# Substitutions in an antibody Fv designed against an MbcA/ParS/Xre antitoxin

The target is an MbcA/ParS/Xre antitoxin family protein from an unclassified Marinifilum, possibly a single domain of it.

Target sequence: MKQDENKTIDDPTPEDLLVKGVELFGSKVKFDHWMNCPNSFLGEIKPYYLMFESGGIKKIYDELIRLEYGVFR

Starting Fv: VH: EVQLVESGGGLVQPKGSLKLSCAASGFTFSDYDMNWVRQAPGKGLEWVARIHKKSYGGVTYYADSVKDRFTISRDDSQSMLYLQMNNLKTEDTAMYYCVRSAFQYWGQGTSVTVSS VL: DIQMTQSPASLSASVGETVTITCRASGNTYLQLAWFQQKQGKSPQLLVYNINNLEDGVPSRFSGSGSGTQYSLKINSLQPEDFGSYYCQHATEISATFGGGTKLEIK

Predicted complex (target, then binder):
Amino acid sequence: MKQDENKTIDDPTPEDLLVKGVELFGSKVKFDHWMNCPNSFLGEIKPYYLMFESGGIKKIYDELIRLEYGVFR
Amino acid sequence: EVQLVESGGGLVQPKGSLKLSCAASGFTFSDYDMNWVRQAPGKGLEWVARIHKKSYGGVTYYADSVKDRFTISRDDSQSMLYLQMNNLKTEDTAMYYCVRSAFQYWGQGTSVTVSS
Amino acid sequence: DIQMTQSPASLSASVGETVTITCRASGNTYLQLAWFQQKQGKSPQLLVYNINNLEDGVPSRFSGSGSGTQYSLKINSLQPEDFGSYYCQHATEISATFGGGTKLEIK
């Protein structure tokens, strides 16, 4: 399992989020769908609502990083 | 259900002061950033101020039109948002709305009239 | 800060017509573009968030579109309850900017 150095973006921008999401899901359409579905790892809310919250973009970004590398405990 | 209830509006003279309150219920107040938005009679919406949740530093931001005169603050233990308005001007006359971070939930507003 | 230029400032239409309101941003909104409806004497209500997503309970005759700096709100088959004011908005975790508004009046 490869550890990713890029996961260390500490203050991701909306653009960083879009780039990562499109990379992970393969298209903007698929990423938009994920952003609009309530997410249990983000408190059962649609990720898009977090974009308006302090710290919210980072929470979404970190979840994308977790999904990319298959975090297991 | 989410509810936001503003109070403290009224008639005040120019250069006067007024403190608005917003009582929040139906959600965990401390988890959310909060805003004030105003609307002058017959005019459009104007964002006034934002305060971050304290877990993210409690940072405050203001529109240029109110900077250095208005202070947004919060009391998470009582689920209250405040707007201290000092050195009021006639152009501050408006309906003032308490608004949750994603702008999904708005209060009914409290009216402020600044007039001699 | 991004400025929002909304047009038209007022619009007259009949029940059953289709109308389009436009909003131009001074810069990239990065998907953070919303539309609000305000009926006379009431608080604004969120209609559309993230450019084209309807808030729960909003009728499907409303639709949002756009990209980059150009955005539209379309209302198909106007109903009597749709008359009022409409605002576009760009907002972030720091601040918000509203368009100047469009008053939609019955013809």

Numbering is sequential along each chain and follows no antibody scheme. The target site combines helical residues, including P14, E15, N36, Y48, Y49, M51 and F52, with loop residues K46, E53 and S54. All structures and outcomes come from computational prediction, and none is measured. Each mutant is compared with the working design, the best so far, which begins as the starting Fv.

## 1. Heavy-chain S101N and light-chain E93S

This mutant is evaluated against the working design, and its predicted binding is far worse. Originally, heavy-chain S101 in CDR-H3 hydrogen-bonds to target E53, and light-chain E93 in CDR-L3 rests against target S54. The mutant cannot be placed reliably on the target, and the substitutions' effects cannot be separated.

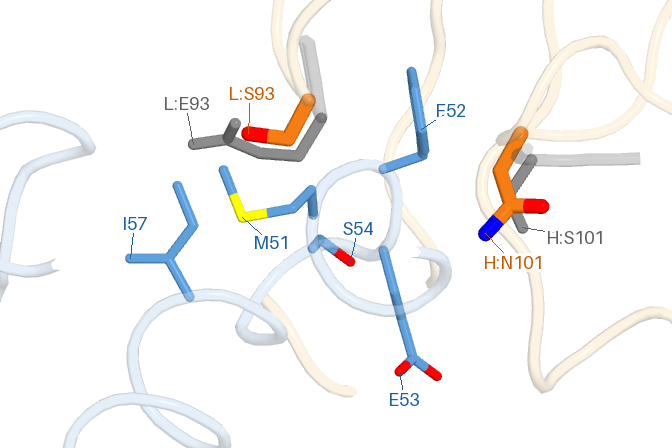
Heavy-chain S101N and light-chain E93S near target F52, E53 and S54, with old side chains gray, new ones orange and target residues blue. Throughout, dashed lines are the polar contacts of just the one model drawn; the description keeps to bonds found in a majority of the models.

## 2. Heavy-chain D33H

When D33H is introduced, predicted binding is greatly weakened. Heavy-chain D33 in CDR-H1 lies against target E53 and S54, hydrogen-bonding to E53 through backbone and to both the side chain and backbone of S54. Histidine gives no dependable model, perhaps because its ring cannot reproduce this network.

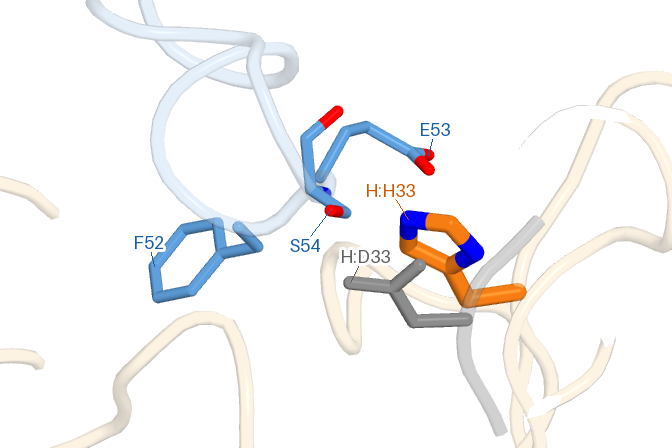
Heavy-chain D33H beside target F52, E53 and S54.

## 3. Heavy-chain D33S and S101T

Under D33S and S101T, modelled binding is worse. Serine shortens the side chain facing target S54, while threonine adds a methyl beside the hydroxyl that bonds to target E53. The binding geometry becomes uncertain, and either substitution could be responsible.

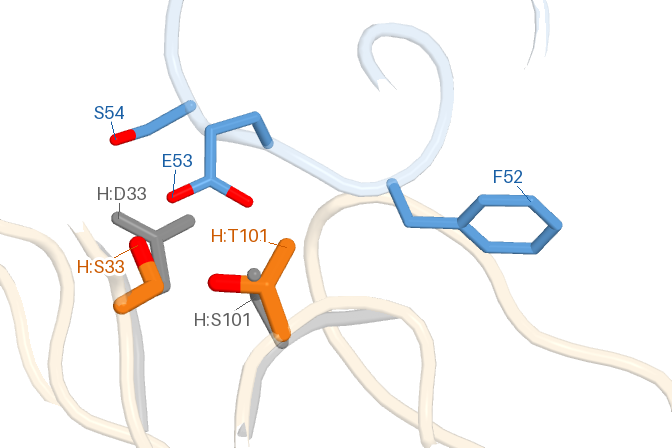
Heavy-chain D33S and S101T, overlaid on the working design's pose, near target E53 and S54.

## 4. Heavy-chain D33K

For the D33K mutant, predicted binding strength shrinks sharply. The aspartate sits close to the like charge of target E53, which a lysine could in principle complement. No reliable complex emerges, suggesting that the aspartate's fit and hydrogen bonds outweigh that repulsion.

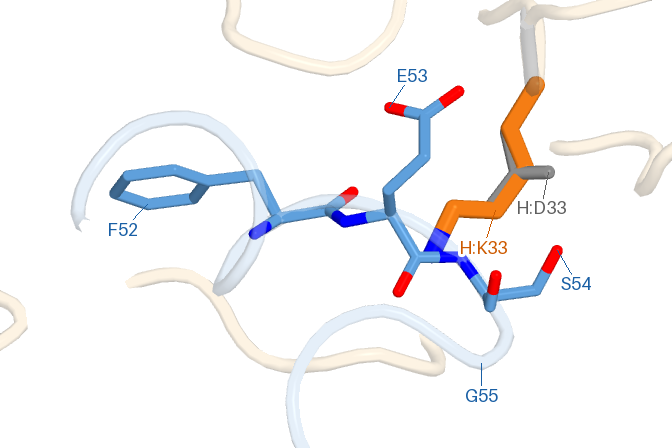
Heavy-chain D33K, overlaid on the working design's pose, near target E53 and S54.

## 5. Heavy-chain D33E and R50A

The D33E and R50A changes hurt predicted binding severely. Glutamate keeps the charge but lengthens the side chain, while alanine removes the CDR-H2 arginine that hydrogen-bonds to the backbone of target F52. The mutant's placement is uncertain, and neither substitution is isolated.

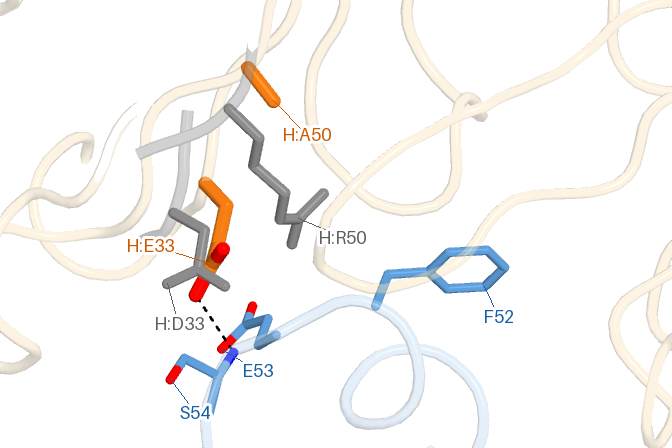
Heavy-chain D33E and R50A beside target F52, E53 and S54.

## 6. Heavy-chain D33Y

With D33Y, the binder's computed affinity falls steeply. A large aromatic ring replaces the compact carboxylate beside target S54, and no trustworthy model results. Together with histidine and lysine, this suggests little tolerance for larger, non-acidic side chains here.

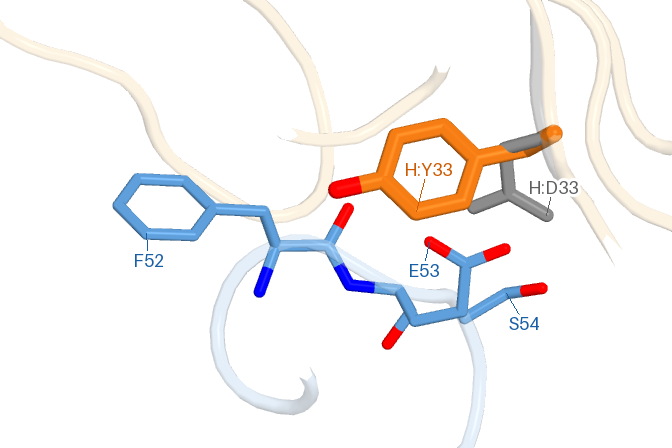
Heavy-chain D33Y, overlaid on the working design's pose, near target E53 and S54.

## 7. Heavy-chain H52N and light-chain E55A

Assessed against the working design, this mutant is predicted to bind less well. It gives up the CDR-H2 ring that rests on target S54 and the CDR-L2 carboxylate that hydrogen-bonds to target Y49. Either loss might matter, but its new contacts cannot be modelled with confidence.

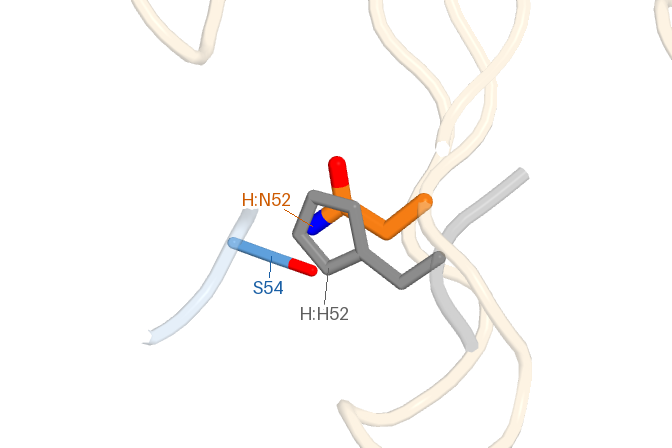
Heavy-chain H52N beside target S54.

## 8. Heavy-chain S101R

When S101R is introduced, modelled binding is much weaker. Arginine could in principle replace the serine's hydrogen bond to target E53 with a salt bridge, but no credible complex is obtained. The position probably lacks room for so long a side chain.

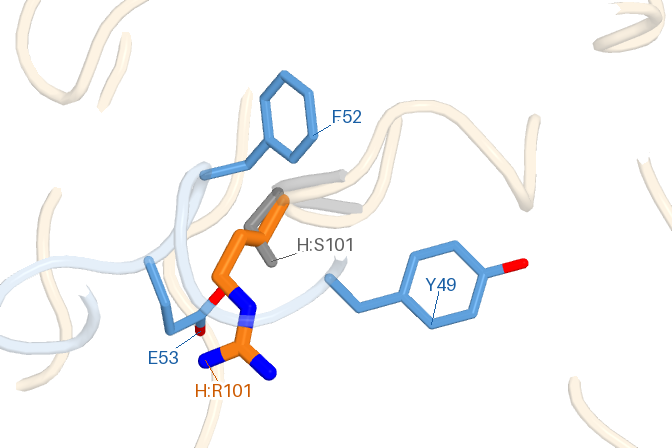
Heavy-chain S101R, overlaid on the working design's pose, near target Y49, F52 and E53.

## 9. Light-chain T92S

Under T92S, predicted binding is essentially unaffected. Either residue in this CDR-L3 position only grazes target F52, so the lost methyl probably contributes little. Heavy-chain A102 gains contact with target Y49, without evident benefit. The starting Fv remains the working design.

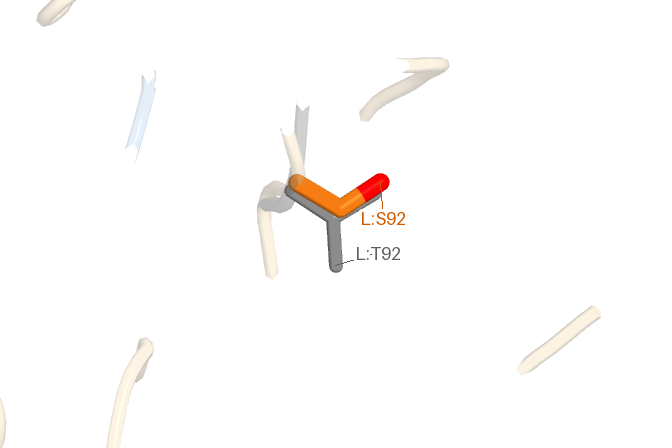
Light-chain T92S, with no target residue close enough to be drawn.

## 10. Light-chain Y30T

For the Y30T mutant, predicted binding strength grows substantially. The CDR-L1 tyrosine lies against target P14 and E15; threonine keeps that packing and adds a hydrogen bond to E15. Light-chain L31 also gains contact with target M51, and heavy-chain A102 with target Y49. The compact side chain may let the loop seat more closely. Y30T enters the working design.

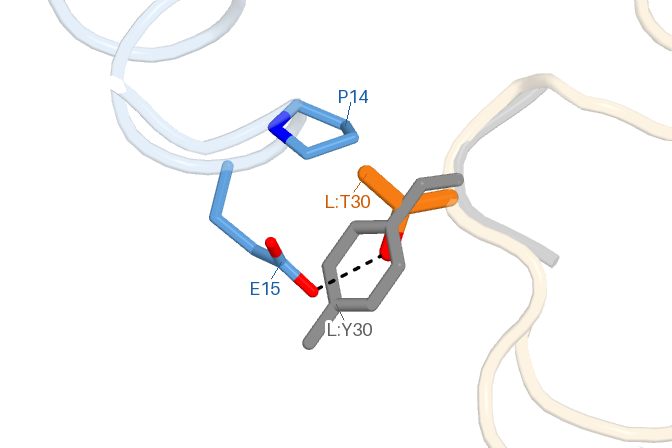
Light-chain Y30T beside target P14 and E15.

## 11. Heavy-chain Y56E

The Y56E change is about neutral for predicted binding. The CDR-H2 tyrosine covers target S54 and G55, whereas glutamate touches only S54. The ring and its G55 contact therefore appear dispensable. The substitution is not retained.

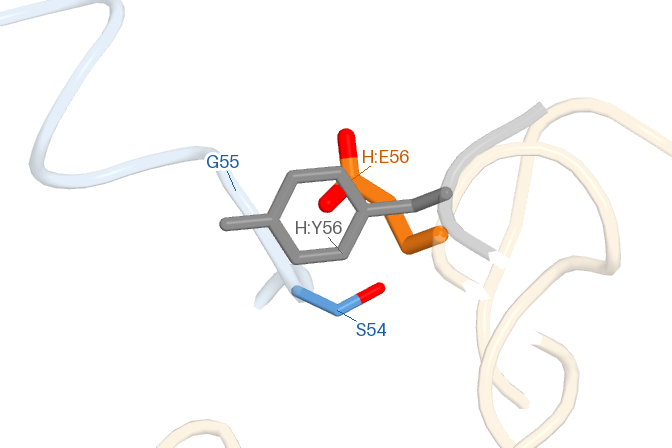
Heavy-chain Y56E beside target S54 and G55.

## 12. Heavy-chain D33G and Y56L

With D33G and Y56L, computed affinity falls. Glycine keeps only the backbone hydrogen bond to target E53, and leucine contacts E53 instead of S54 and G55. The binder shifts, and heavy-chain K53 loses its salt bridge to target E53 and its hydrogen bonds to S54. New contacts, including heavy-chain Y32 with target Y49 and light-chain N50 with target K28, apparently do not compensate. Neither substitution can be singled out, and both are dropped.

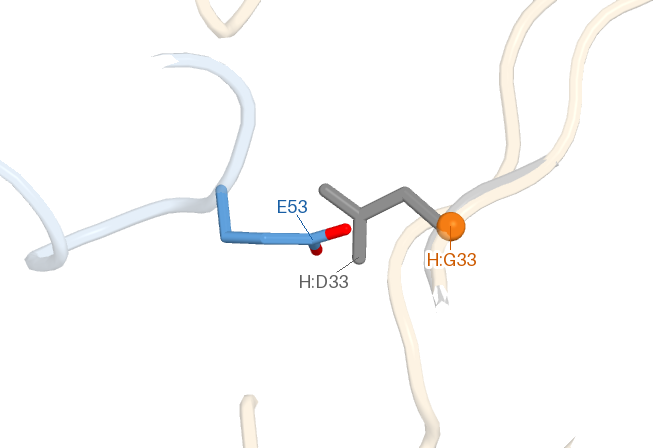
Heavy-chain D33G beside target E53, with the previous binder overlaid on the new pose.

## 13. Light-chain Y49N

Compared with the working design, the Y49N mutant is predicted to bind better. The framework tyrosine hydrogen-bonds to target N36 and K46 and packs against target Y48 and Y49; asparagine keeps only the Y48 contact. Meanwhile, light-chain N53 settles against target N36, and light-chain E55 against target Y49. Less bulk may let CDR-L2 fit better, although the contacts do not fully explain the gain. Y49N is carried forward.

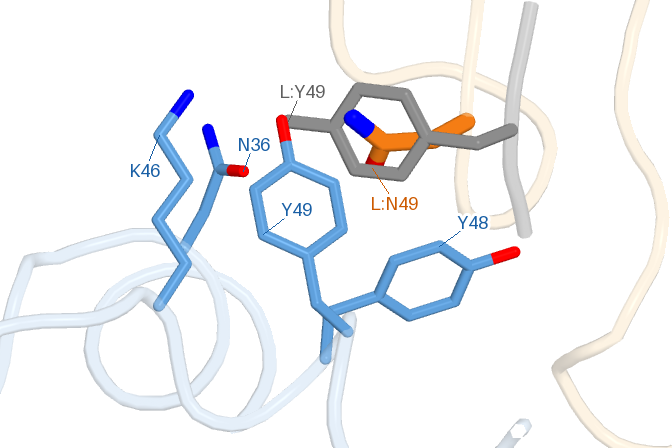
Light-chain Y49N among target N36, K46, Y48 and Y49.

## 14. Heavy-chain R50Y

When R50Y is introduced, predicted binding is weakened. Both residues hydrogen-bond to the backbone of target F52, so the contacts do not account for the decline. Arginine's flexibility, or its positive charge near an acidic patch, may matter. R50 stays.

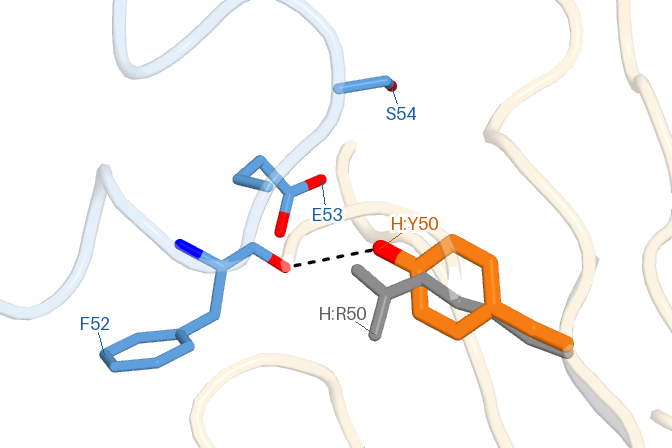
Heavy-chain R50Y beside target F52, E53 and S54.

## 15. Light-chain T30S and N53H

Under T30S and N53H, modelled binding is worse. Serine touches target P14 but loses the threonine's packing on E15. Histidine in CDR-L2 keeps the asparagine's contact with target N36 and adds a hydrogen bond to it. The missing methyl is a plausible cause, but is not tested alone. Neither substitution is kept.

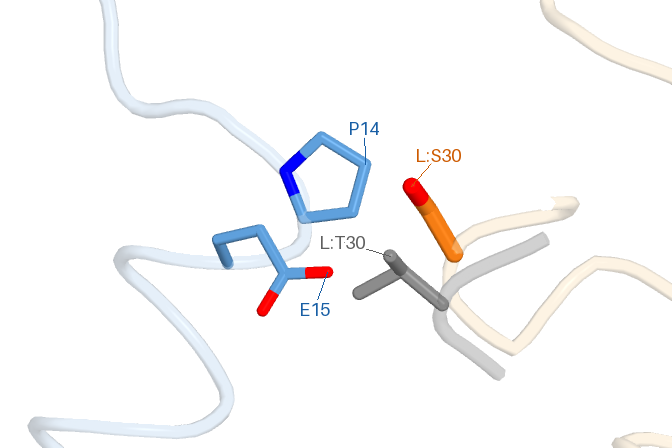
Light-chain T30S beside target P14 and E15.

## 16. Heavy-chain Y56S and light-chain E93S

For this mutant, predicted binding strength grows. Heavy-chain S56 trades the tyrosine's packing on target S54 and G55 for a hydrogen bond to S54. Light-chain S93 loses the glutamate's contact with target S54 but still touches E53, now without a like charge. Light-chain N49 also gains a hydrogen bond to target N36. Either substitution could contribute, and both are retained. The presence of E93S here suggests that S101N was the liability in mutant 1, although the backgrounds differ.

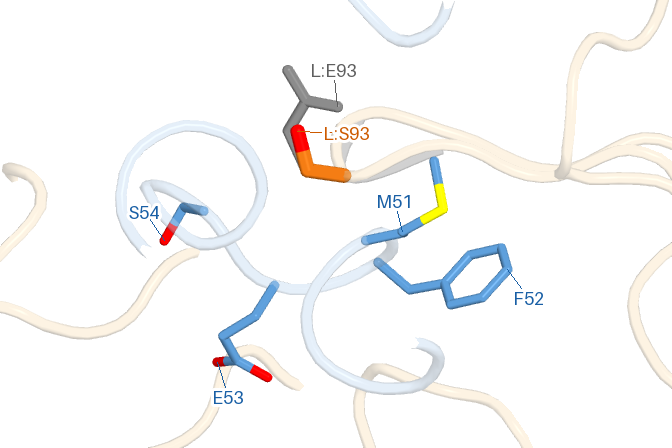
Light-chain E93S near target M51, F52, E53 and S54.

## The resulting design

The best design carries heavy-chain Y56S and light-chain Y30T, Y49N and E93S. It is predicted to bind far better than the starting Fv, with a confidently modelled interface.

Final Fv: VH: EVQLVESGGGLVQPKGSLKLSCAASGFTFSDYDMNWVRQAPGKGLEWVARIHKKSSGGVTYYADSVKDRFTISRDDSQSMLYLQMNNLKTEDTAMYYCVRSAFQYWGQGTSVTVSS VL: DIQMTQSPASLSASVGETVTITCRASGNTTLQLAWFQQKQGKSPQLLVNNINNLEDGVPSRFSGSGSGTQYSLKINSLQPEDFGSYYCQHATSISATFGGGTKLEIK

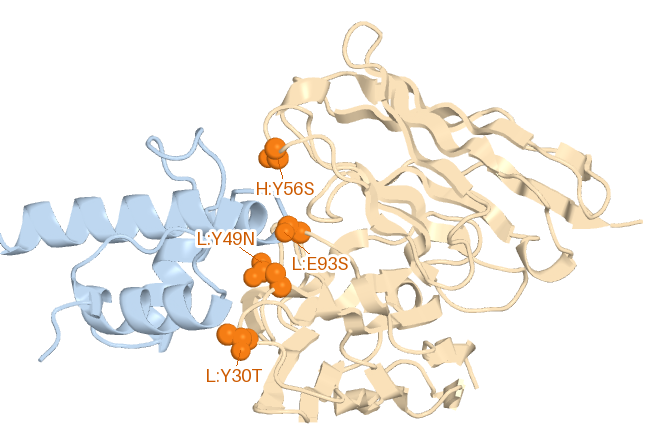
The final complex, with the target pale blue, the binder pale orange and side chains that differ from the start as orange spheres.

## What the target favors

The predictions favor a precise polar network around target E53 and S54: a short carboxylate at heavy-chain 33, a lysine at 53 for the salt bridge, and a small hydroxyl at 101. Heavy-chain H52 rests on S54, while arginine is preferred to tyrosine at heavy-chain 50, facing the backbone of target F52.

Target Y48, Y49, M51 and F52 supply the packing surface. They are met by heavy-chain A102 and Q104 and light-chain L31 and A91, with light-chain Q32, N50 and E55 adding hydrogen bonds. These residues are not varied individually, so their importance is inferred from the models.

Elsewhere, the predictions favor compact polar residues over tyrosine: threonine at light-chain 30 against target P14 and E15, and asparagine at light-chain 49 near target N36 and Y48. Serines at heavy-chain 56 and light-chain 93 are favored as a pair.

The clearest changes to avoid are replacing heavy-chain D33, since every mutant lacking it ranks lower, and enlarging heavy-chain S101. In particular, the predictions disfavor a long positive side chain at either position, despite the neighboring negative charge of target E53.